The target is the DUF433 domain-containing protein from Phenylobacterium sp., possibly a single domain of it. The binder is a nanobody of 125 residues, and numbering runs sequentially along each chain.

Target sequence: MPHDRIDINPRVMAGKPVIKGTRIPVEHLVRECAHGPPEWVAEQYDGLTADDVRAALAYAADHLNANRPSHAAE

Starting design: QVQLVESGGGVVQTGDSLMLSCTVSGHVSSIEILGWFRQTPRKQREFVAAIDLVLDTEIYGNSVKGRFTVSRDNAKNMVYLRMNSLKPEDTAVYFCAVIDLDENFRILESDAAYWGQGTQVTVSS

Backbone model:
């Protein structure tokens, strides 16, 4: 539910989190955001939206936060 | 060791539909992404559409999104490009290609590992 735009598939990028429907890793998009806003990043990739880039940022932020319960070990 | 043969090109009118086919042969088991580029006389080859065979998902270039559909028939080792609402700016040579994404995750002409010979699509006004 929280990260419905993110997918993890062992056959894609060795199981790294990617934008659903793509092979673009979350970590790649996070690095790209050092160079410009989500809209600018998204326009560099076919089939990618600014909301996808924001989802990557949200995912990365949640996985730096050890306070989340559960599965959080994530 | 992969061979790609396109078919289905031709001359059509603005607003028409056309379907291109690509037959894939050779070492097909290693192919993960298969797609279409097009080339106009004054431009480099532009990405059109692709299907990721591992993810079973479709990727479209912005200029064709909503008008073109890519699909596959695994039993026949074929990939299709259905082009609807054709415009004169869609006039180009269309190439089937095996795409091998690099570390930049962009779909560029340089990412194509194998090319077909191309098929001409001409859209009259």
């Amino acid at each position: 539910m929280p990260h419905d735009r993110i997918d993890i598939n062992p056959r894609v990028m060795a199981g790294k989190p990617v934008i659903k429907g793509t092979r673009i890793p979350v970590e790649h998009l996070v690095r790209e955001c050092a160079h410009g806003p989500p809209e600018w990043v998204a326009e560099q990739y076919d089939g990618l939206t600014a909301d996808d880039v924001r989802a990557a940022l949200a995912y990365a932020a949640d996985h730096l936060n050890a306070n989340r319960p559960s599965h959080a070990a994530e | 060791q992969v061979q790609l043969v396109e078919s289905g090109g031709g001359v059509v009118q603005t607003g028409d539909s056309l379907m291109l086919s690509c037959t894939v042969s050779g070492h097909v088991s290693s192919i993960e992404i298969l797609g279409w580029f097009r080339q106009t006389p004054r431009k480099q080859r532009e990405f059109v559409a692709a299907i990721d065979l591992v993810l079973d998902t479709e990727i479209y270039g912005n200029s064709v999104k909503g008008r073109f559909t890519v699909s596959r028939d695994n039993a026949k080792n074929m990939v299709y490009l259905r082009m609807n609402s054709l415009k004169p700016e869609d006039t180009a040579v269309y190439f089937c290609a095996v795409i091998d994404l690099d570390e930049n995750f962009r779909i560029l002409e340089s990412d194509a590992a194998y090319w077909g010979q191309g098929t001409q699509v001409t859209v009259s006004s």

The starting design sits over target loops around V12–M13, G21–P25 and Y45–G47, and reaches helix residue H28. Target R23 is at the center. Binder E32 (CDR1) and D52 (CDR2) both form salt bridges with it, while I33 (CDR1) and V54 (CDR2) pack on it. In CDR2, L55 covers target V12 and T22, T57 hydrogen-bonds to the backbone of G21, and I59 packs on D46, as does framework F47. In CDR3, F105 lies among M13, I24, P25 and H28, with R106 against Y45.

These structures and effects are all computed, not measured, and real binding may differ. The starting design is the first reference.

## Variant 1

D52E/T57S/E103T touches two CDR2 contacts and one CDR3 position. D52 pairs with target R23, T57 holds the backbone of G21, and E103 only brushes H28.

Predicted affinity for the D52E/T57S/E103T variant goes down sharply. The model settles on no reliable pose, so the new contacts can't be read. D52E keeps the negative charge but adds length, which may not suit the space beside R23. The reference stays.

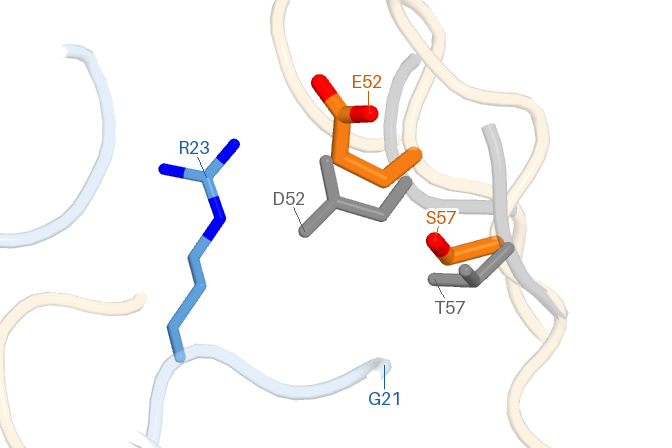
Close-up of D52E and T57S laid onto the earlier pose, with old side chains gray, new ones orange, and target G21 and R23 blue. Dashes in these pictures mark polar contacts in a single prediction; the text counts only contacts that most of the models share.

## Variant 2

E32G/V54A/F105H changes all three CDRs. E32 pairs with target R23, V54 packs on the same residue, and F105 fills the area between M13, I24, P25 and H28.

It seems that E32G/V54A/F105H, when placed in the reference, is strongly unfavorable to predicted binding. No trustworthy pose emerges. A likely factor is lost charge and bulk around R23, though the three mutations can't be separated. The reference is unchanged.

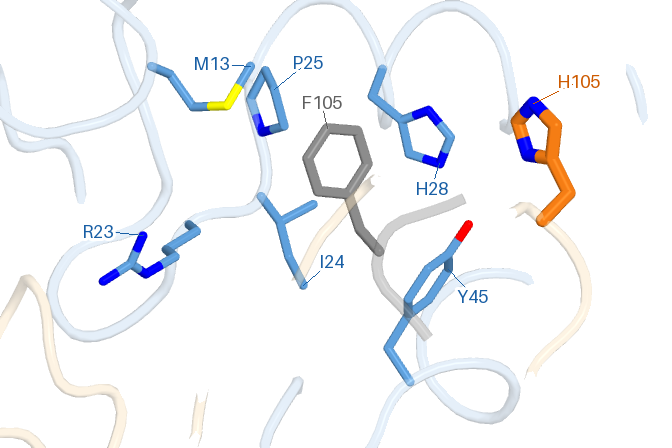
Close-up of F105H laid onto the earlier pose, with target M13, R23, I24, P25, H28 and Y45.

## Variant 3

I33V/I59V/F105P trims two nonpolar side chains and replaces an aromatic one. I33 packs on target R23, I59 on D46, and F105 on M13, I24, P25 and H28.

The binder with I33V/I59V/F105P is predicted to underperform the reference by a wide margin. The binding mode can't be assigned with confidence. Proline is smaller than phenylalanine and has no aromatic ring, so poorer filling at 105 may contribute. The reference stays.

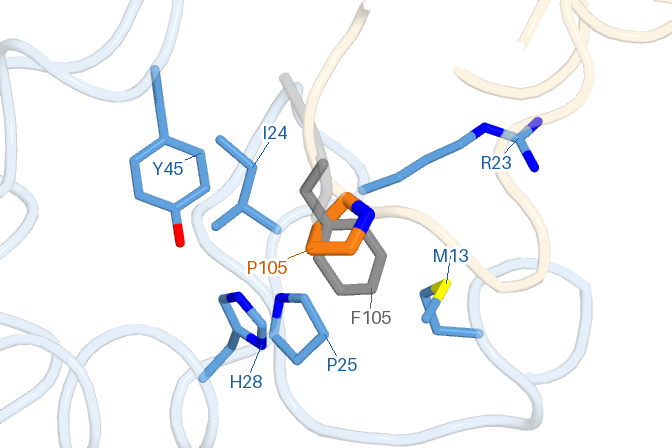
Close-up of F105P, with target M13, R23, I24, P25, H28 and Y45.

## Variant 4

T57S/D111S pairs a contact residue with a distant one. T57 hydrogen-bonds to the backbone of target G21 and packs on it; D111, in CDR3, has no steady contact.

T57S/D111S is predicted to strengthen binding to the target. S57 keeps both the hydrogen bond and the packing, L55 now also packs on G21, and F105 reaches R23. Serine retains the hydroxyl in a smaller side chain, which may let the loop sit closer. The share due to D111S is unknown. Both mutations carry forward in the new reference.

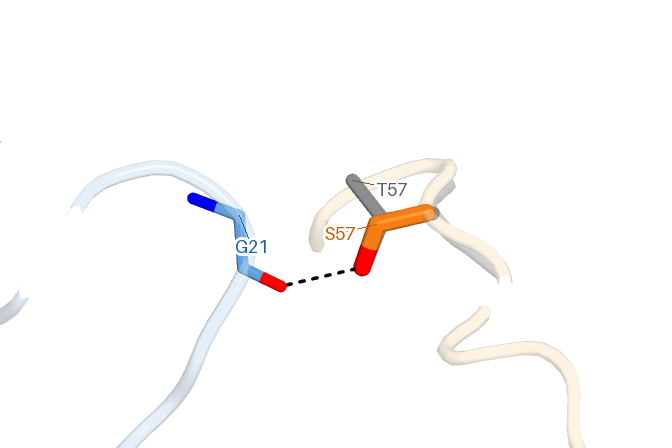
Close-up of T57S beside target G21.

## Variant 5

I33L/D52T/N104L starts from the new reference. I33 packs on target R23, D52 forms a salt bridge with it, and N104 lies loosely near H28 and Y45.

Computed I33L/D52T/N104L vs. the reference; outcome strongly negative for binding. No dependable pose is found. Threonine has no charge to offer R23, a plausible part of the loss. The reference stays.

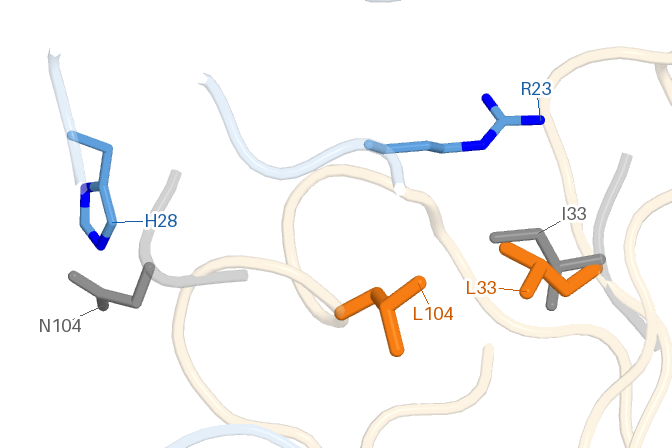
Close-up of N104L and I33L laid onto the earlier pose, with target R23 and H28.

## Variant 6

F105T/R106T replaces two neighboring CDR3 contacts. In the reference, F105 packs on target M13, R23, I24, P25, H28 and Y45, while R106 packs on Q44 and Y45.

With F105T/R106T, this binder is expected to grip the target far worse. The pose shifts. T105 keeps only P25 and H28, and T106 holds nothing steadily. E32 no longer packs on R23, F47 leaves D46, and S57 loses its hydrogen bond to G21. D52 packing on R23 and a new K65 salt bridge with D46 don't make up for this. Two small side chains probably leave too little contact surface. The reference stays.

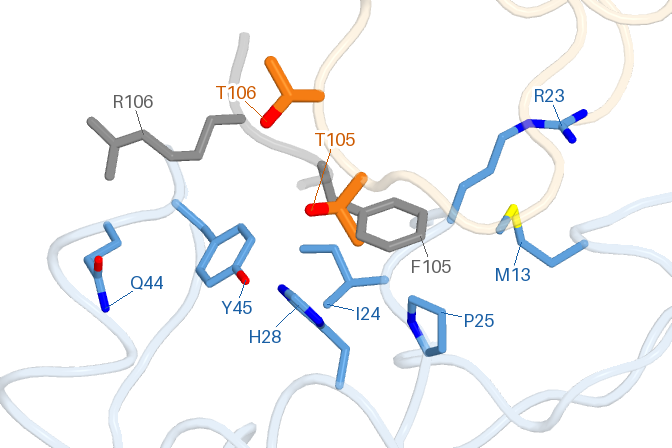
Close-up of F105T and R106T, with target M13, R23, I24, P25, H28, Q44 and Y45.

## Variant 7

I33F/L55R/I59V alters three nonpolar contacts. I33 packs on target R23, L55 on V12, G21 and T22, and I59 on D46.

Predicted affinity for the I33F/L55R/I59V variant drops steeply. The placement is too uncertain to interpret. L55R brings a positive charge to a patch that includes nonpolar V12 and lies next to R23, which may be a poor match. The reference stays.

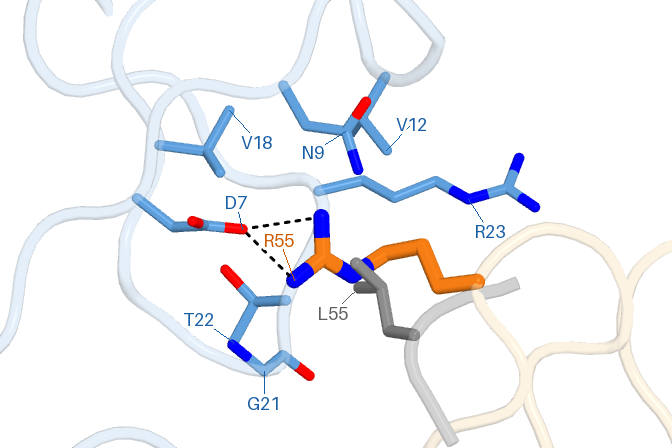
Close-up of L55R, with target D7, N9, V12, V18, G21, T22 and R23.

## Variant 8

I33Q/L55S/F105V again covers all three CDRs. I33 packs on target R23, L55 on V12, G21 and T22, and F105 on the broad surface from M13 to Y45.

It seems that I33Q/L55S/F105V, when placed in the reference, is highly unfavorable to predicted binding. No clear pose results. Valine at 105 is still nonpolar but much smaller, so greasiness alone may not be enough there. The reference stays.

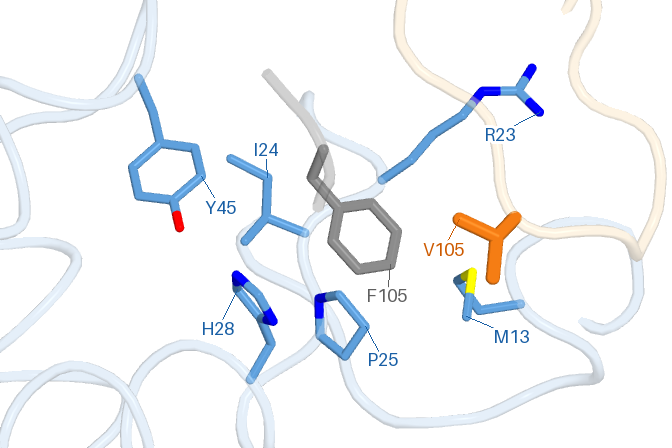
Close-up of F105V laid onto the earlier pose, with target M13, R23, I24, P25, H28 and Y45.

## Variant 9

I33Y/R106D changes one CDR1 and one CDR3 contact. I33 packs on target R23; R106 packs on Q44 and Y45.

The binder with I33Y/R106D is predicted to fall far short of the reference. Its pose can't be trusted. R106D reverses the charge close to acidic target residues such as D46, a possible source of repulsion. The reference stays.

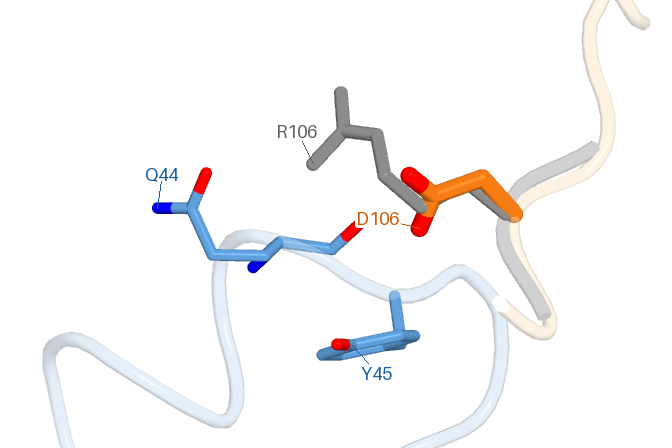
Close-up of R106D laid onto the earlier pose, with target Q44 and Y45.

## Variant 10

D52Y/S57A/I107V removes a charge and a hydroxyl from CDR2 and slightly trims CDR3. D52 pairs with target R23, S57 hydrogen-bonds to the backbone of G21, and I107 sits loosely near D46.

D52Y/S57A/I107V is predicted to weaken binding to the target greatly. The model offers no firm pose. Tyrosine can't replace the salt bridge, and alanine can't make the side-chain hydrogen bond; either loss could matter. The reference stays.

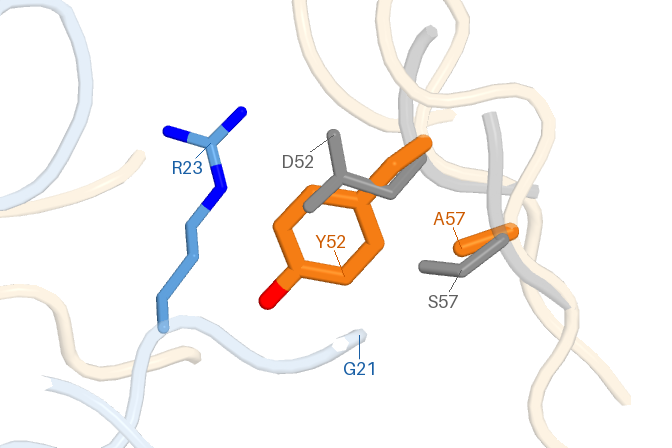
Close-up of S57A and D52Y laid onto the earlier pose, with target G21 and R23.

## Variant 11

E32L/D52L/S57G removes both acids facing target R23, along with the S57 side chain that bonds to the backbone of G21.

Computed E32L/D52L/S57G vs. the reference; outcome heavily negative for binding. No pose stands out as credible. Two leucines leave the positive charge of R23 without its partners, the likeliest problem. The reference stays.

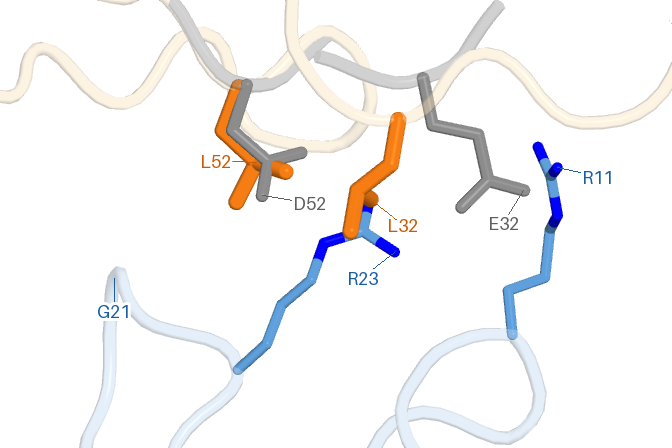
Close-up of E32L and D52L laid onto the earlier pose, with target R11, G21 and R23.

## Variant 12

N104H/F105E/R106H rewrites three consecutive CDR3 residues. N104 is loosely near target H28 and Y45, F105 packs from M13 through Y45, and R106 packs on Q44 and Y45.

With N104H/F105E/R106H, this binder is expected to hold the target much less well. Its contacts remain unresolved. F105E puts a charge where a nonpolar ring packed on M13, I24 and P25, which probably costs contact. The reference stays.

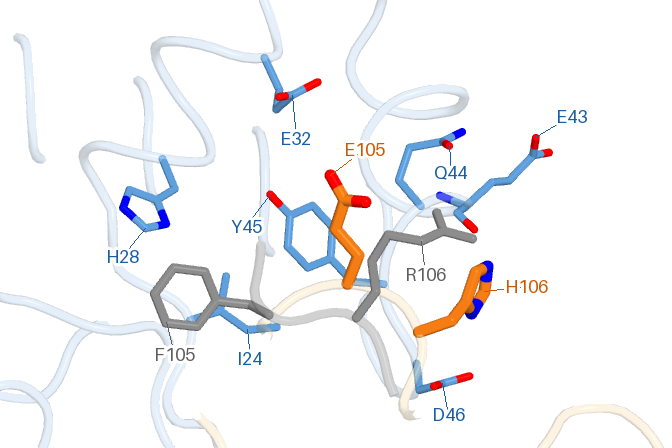
Close-up of F105E and R106H, with target I24, H28, E32, E43, Q44, Y45 and D46.

## Variant 13

V54E/F105Q pairs a light contact with a broad one. In this reference V54 only grazes target R11, V12 and R23, while F105 packs on M13, R23, I24, P25, H28 and Y45.

Predicted affinity for the V54E/F105Q variant goes down by a large amount. No confident arrangement appears. An added acid near two arginines isn't enough to rescue the pair, and polar glutamine probably fits the nonpolar surface poorly. The reference stays.

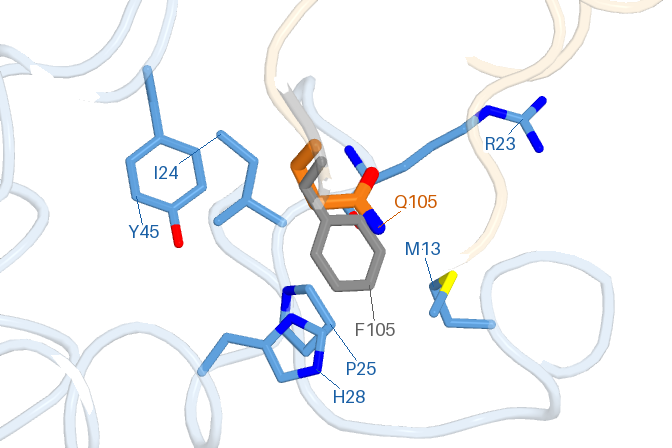
Close-up of F105Q, with target M13, R23, I24, P25, H28 and Y45.

## Variant 14

N104G/F105N changes a loose neighbor of target H28 and Y45 together with the widely packed F105.

It seems that N104G/F105N, when placed in the reference, is very unfavorable to predicted binding. Here the contacts are readable: G104 drifts near M13, R23, I24 and Y45, N105 has only light contact with H28 and Y45, and L101 stops packing on R23. Asparagine is small and polar, so it likely can't cover the area phenylalanine did. The reference stays.

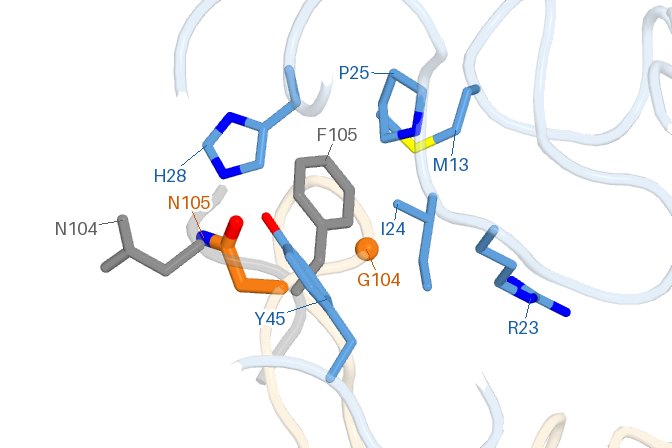
Close-up of F105N and N104G, with target M13, R23, I24, P25, H28 and Y45.

## Variant 15

I33M/L55V/S57D leaves CDR3 alone. I33 packs on target R23, L55 on V12, G21 and T22, and S57 packs on G21 and hydrogen-bonds to its backbone.

The binder with I33M/L55V/S57D is predicted to underperform the reference. M33 only skims R23, V55 gives up T22, and D57 packs on G21 without the hydrogen bond. L101 also leaves R23, while the backbone of E32 gains a hydrogen bond to R23. Valine's smaller size may explain the lost T22 contact. The reference stays.

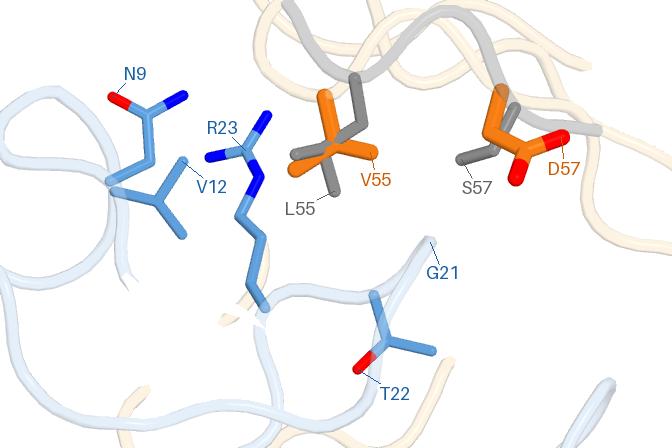
Close-up of L55V and S57D, with target N9, V12, G21, T22 and R23.

## Variant 16

E32Q/D52G/I59L changes both acids paired with target R23, plus I59, which packs on D46.

E32Q/D52G/I59L is predicted to weaken binding to the target severely. There's no reliable pose to inspect. Glutamine is close to glutamate in size but uncharged, and glycine has no side chain, so R23 probably loses its charge partners. The reference stays.

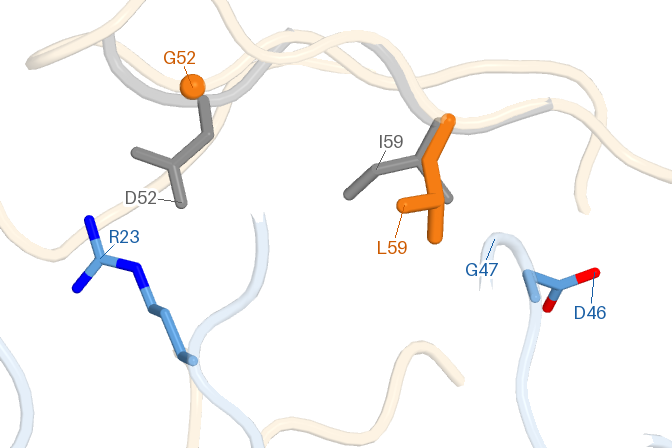
Close-up of I59L and D52G laid onto the earlier pose, with target R23, D46 and G47.

## Variant 17

D100E/R106K/L108T lies entirely in CDR3. R106 packs on target Q44 and Y45; D100 and L108 have no steady contact.

Computed D100E/R106K/L108T vs. the reference; outcome positive for binding. K106 keeps the positive charge and Y45 but drops Q44, while E100 and T108 still touch nothing steadily. The contacts don't explain the gain. All three mutations carry forward in the new reference.

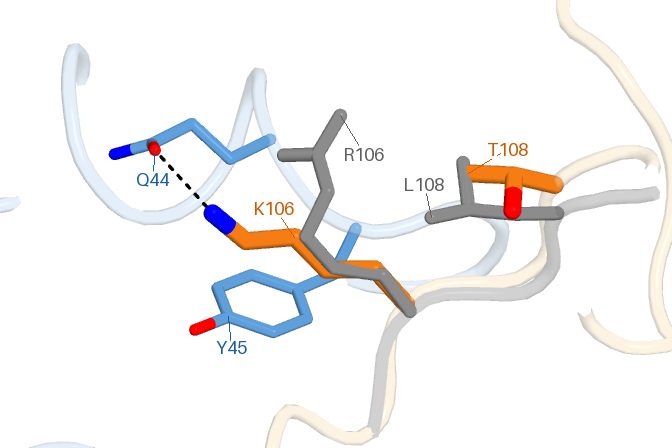
Close-up of R106K and L108T, with target Q44 and Y45.

## Variant 18

F105S/K106R restores arginine at 106 and shrinks its neighbor. F105 packs on target M13, R23, I24, P25 and H28; K106 packs on Y45.

With F105S/K106R, this binder is expected to grip the target far worse. S105 hydrogen-bonds to the backbone of R23 and packs on R23 and I24, but M13, P25 and H28 are lost. R106 keeps Y45 and gains a salt bridge with the target's E32, and the backbone of E103 bonds to H28. These polar gains probably don't replace the lost aromatic packing. The reference stays.

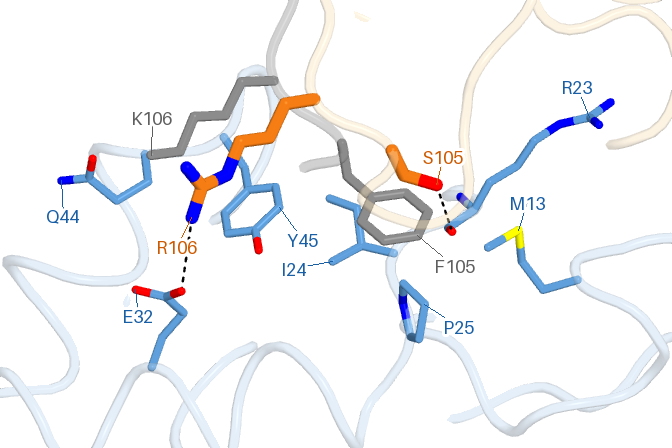
Close-up of F105S and K106R, with target M13, R23, I24, P25, E32, Q44 and Y45.

## Variant 19

E103R/K106E swaps charges at two CDR3 positions. E103 brushes target H28, and K106 packs on Y45.

Predicted affinity for the E103R/K106E variant falls far below the reference. The pose shifts, and neither new residue keeps a steady contact. E32 stops packing on R23, F47 leaves D46, and S57 loses its hydrogen bond to G21. An acid at 106 may be repelled by nearby target acids. The reference stays.

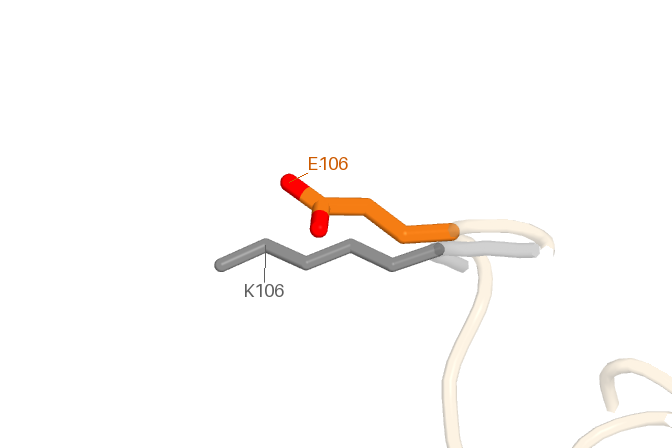
Close-up of K106E with the old binder laid onto the new pose; no target residue is close enough to be drawn.

## Final design

The best design is the reference from variant 17, carrying T57S/D100E/R106K/L108T/D111S relative to the start. It is predicted to bind far better than the starting design, with moderate confidence in its interface.

Final sequence: QVQLVESGGGVVQTGDSLMLSCTVSGHVSSIEILGWFRQTPRKQREFVAAIDLVLDSEIYGNSVKGRFTVSRDNAKNMVYLRMNSLKPEDTAVYFCAVIELDENFKITESSAAYWGQGTQVTVSS

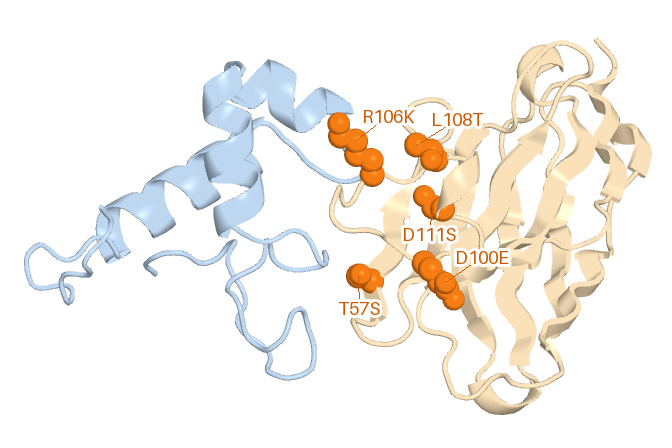
The whole final complex, with the target pale blue, the binder pale orange, and side chains that differ from the start as orange spheres.

## What this target wants

The predictions favor an acidic pair around target R23: glutamate at 32 and aspartate at 52. Every variant that changes either one does far worse, including the one with D52E, though other mutations always accompany them.

At 105 they favor phenylalanine, a large nonpolar ring over M13, R23, I24, P25 and H28. Small, polar, charged and proline replacements all come with large losses, and so does histidine, yet none is tested alone.

At 57 a small hydroxyl side chain suits the backbone of G21. Serine appears in both improved references; alanine, glycine and aspartate appear only in weaker variants. At 106 a positive charge beside Y45 looks best. Lysine is in the final design and arginine in the earlier references, whereas acids, threonine and histidine accompany large losses.

Isoleucine at 33, leucine at 55 and isoleucine at 59 are worth keeping for their packing on R23, on V12, G21 and T22, and on D46. The evidence there is less certain, since their replacements always come in groups. Positions 100, 108 and 111 make no steady contact and tolerate the changes carried forward, but their separate effects remain unknown.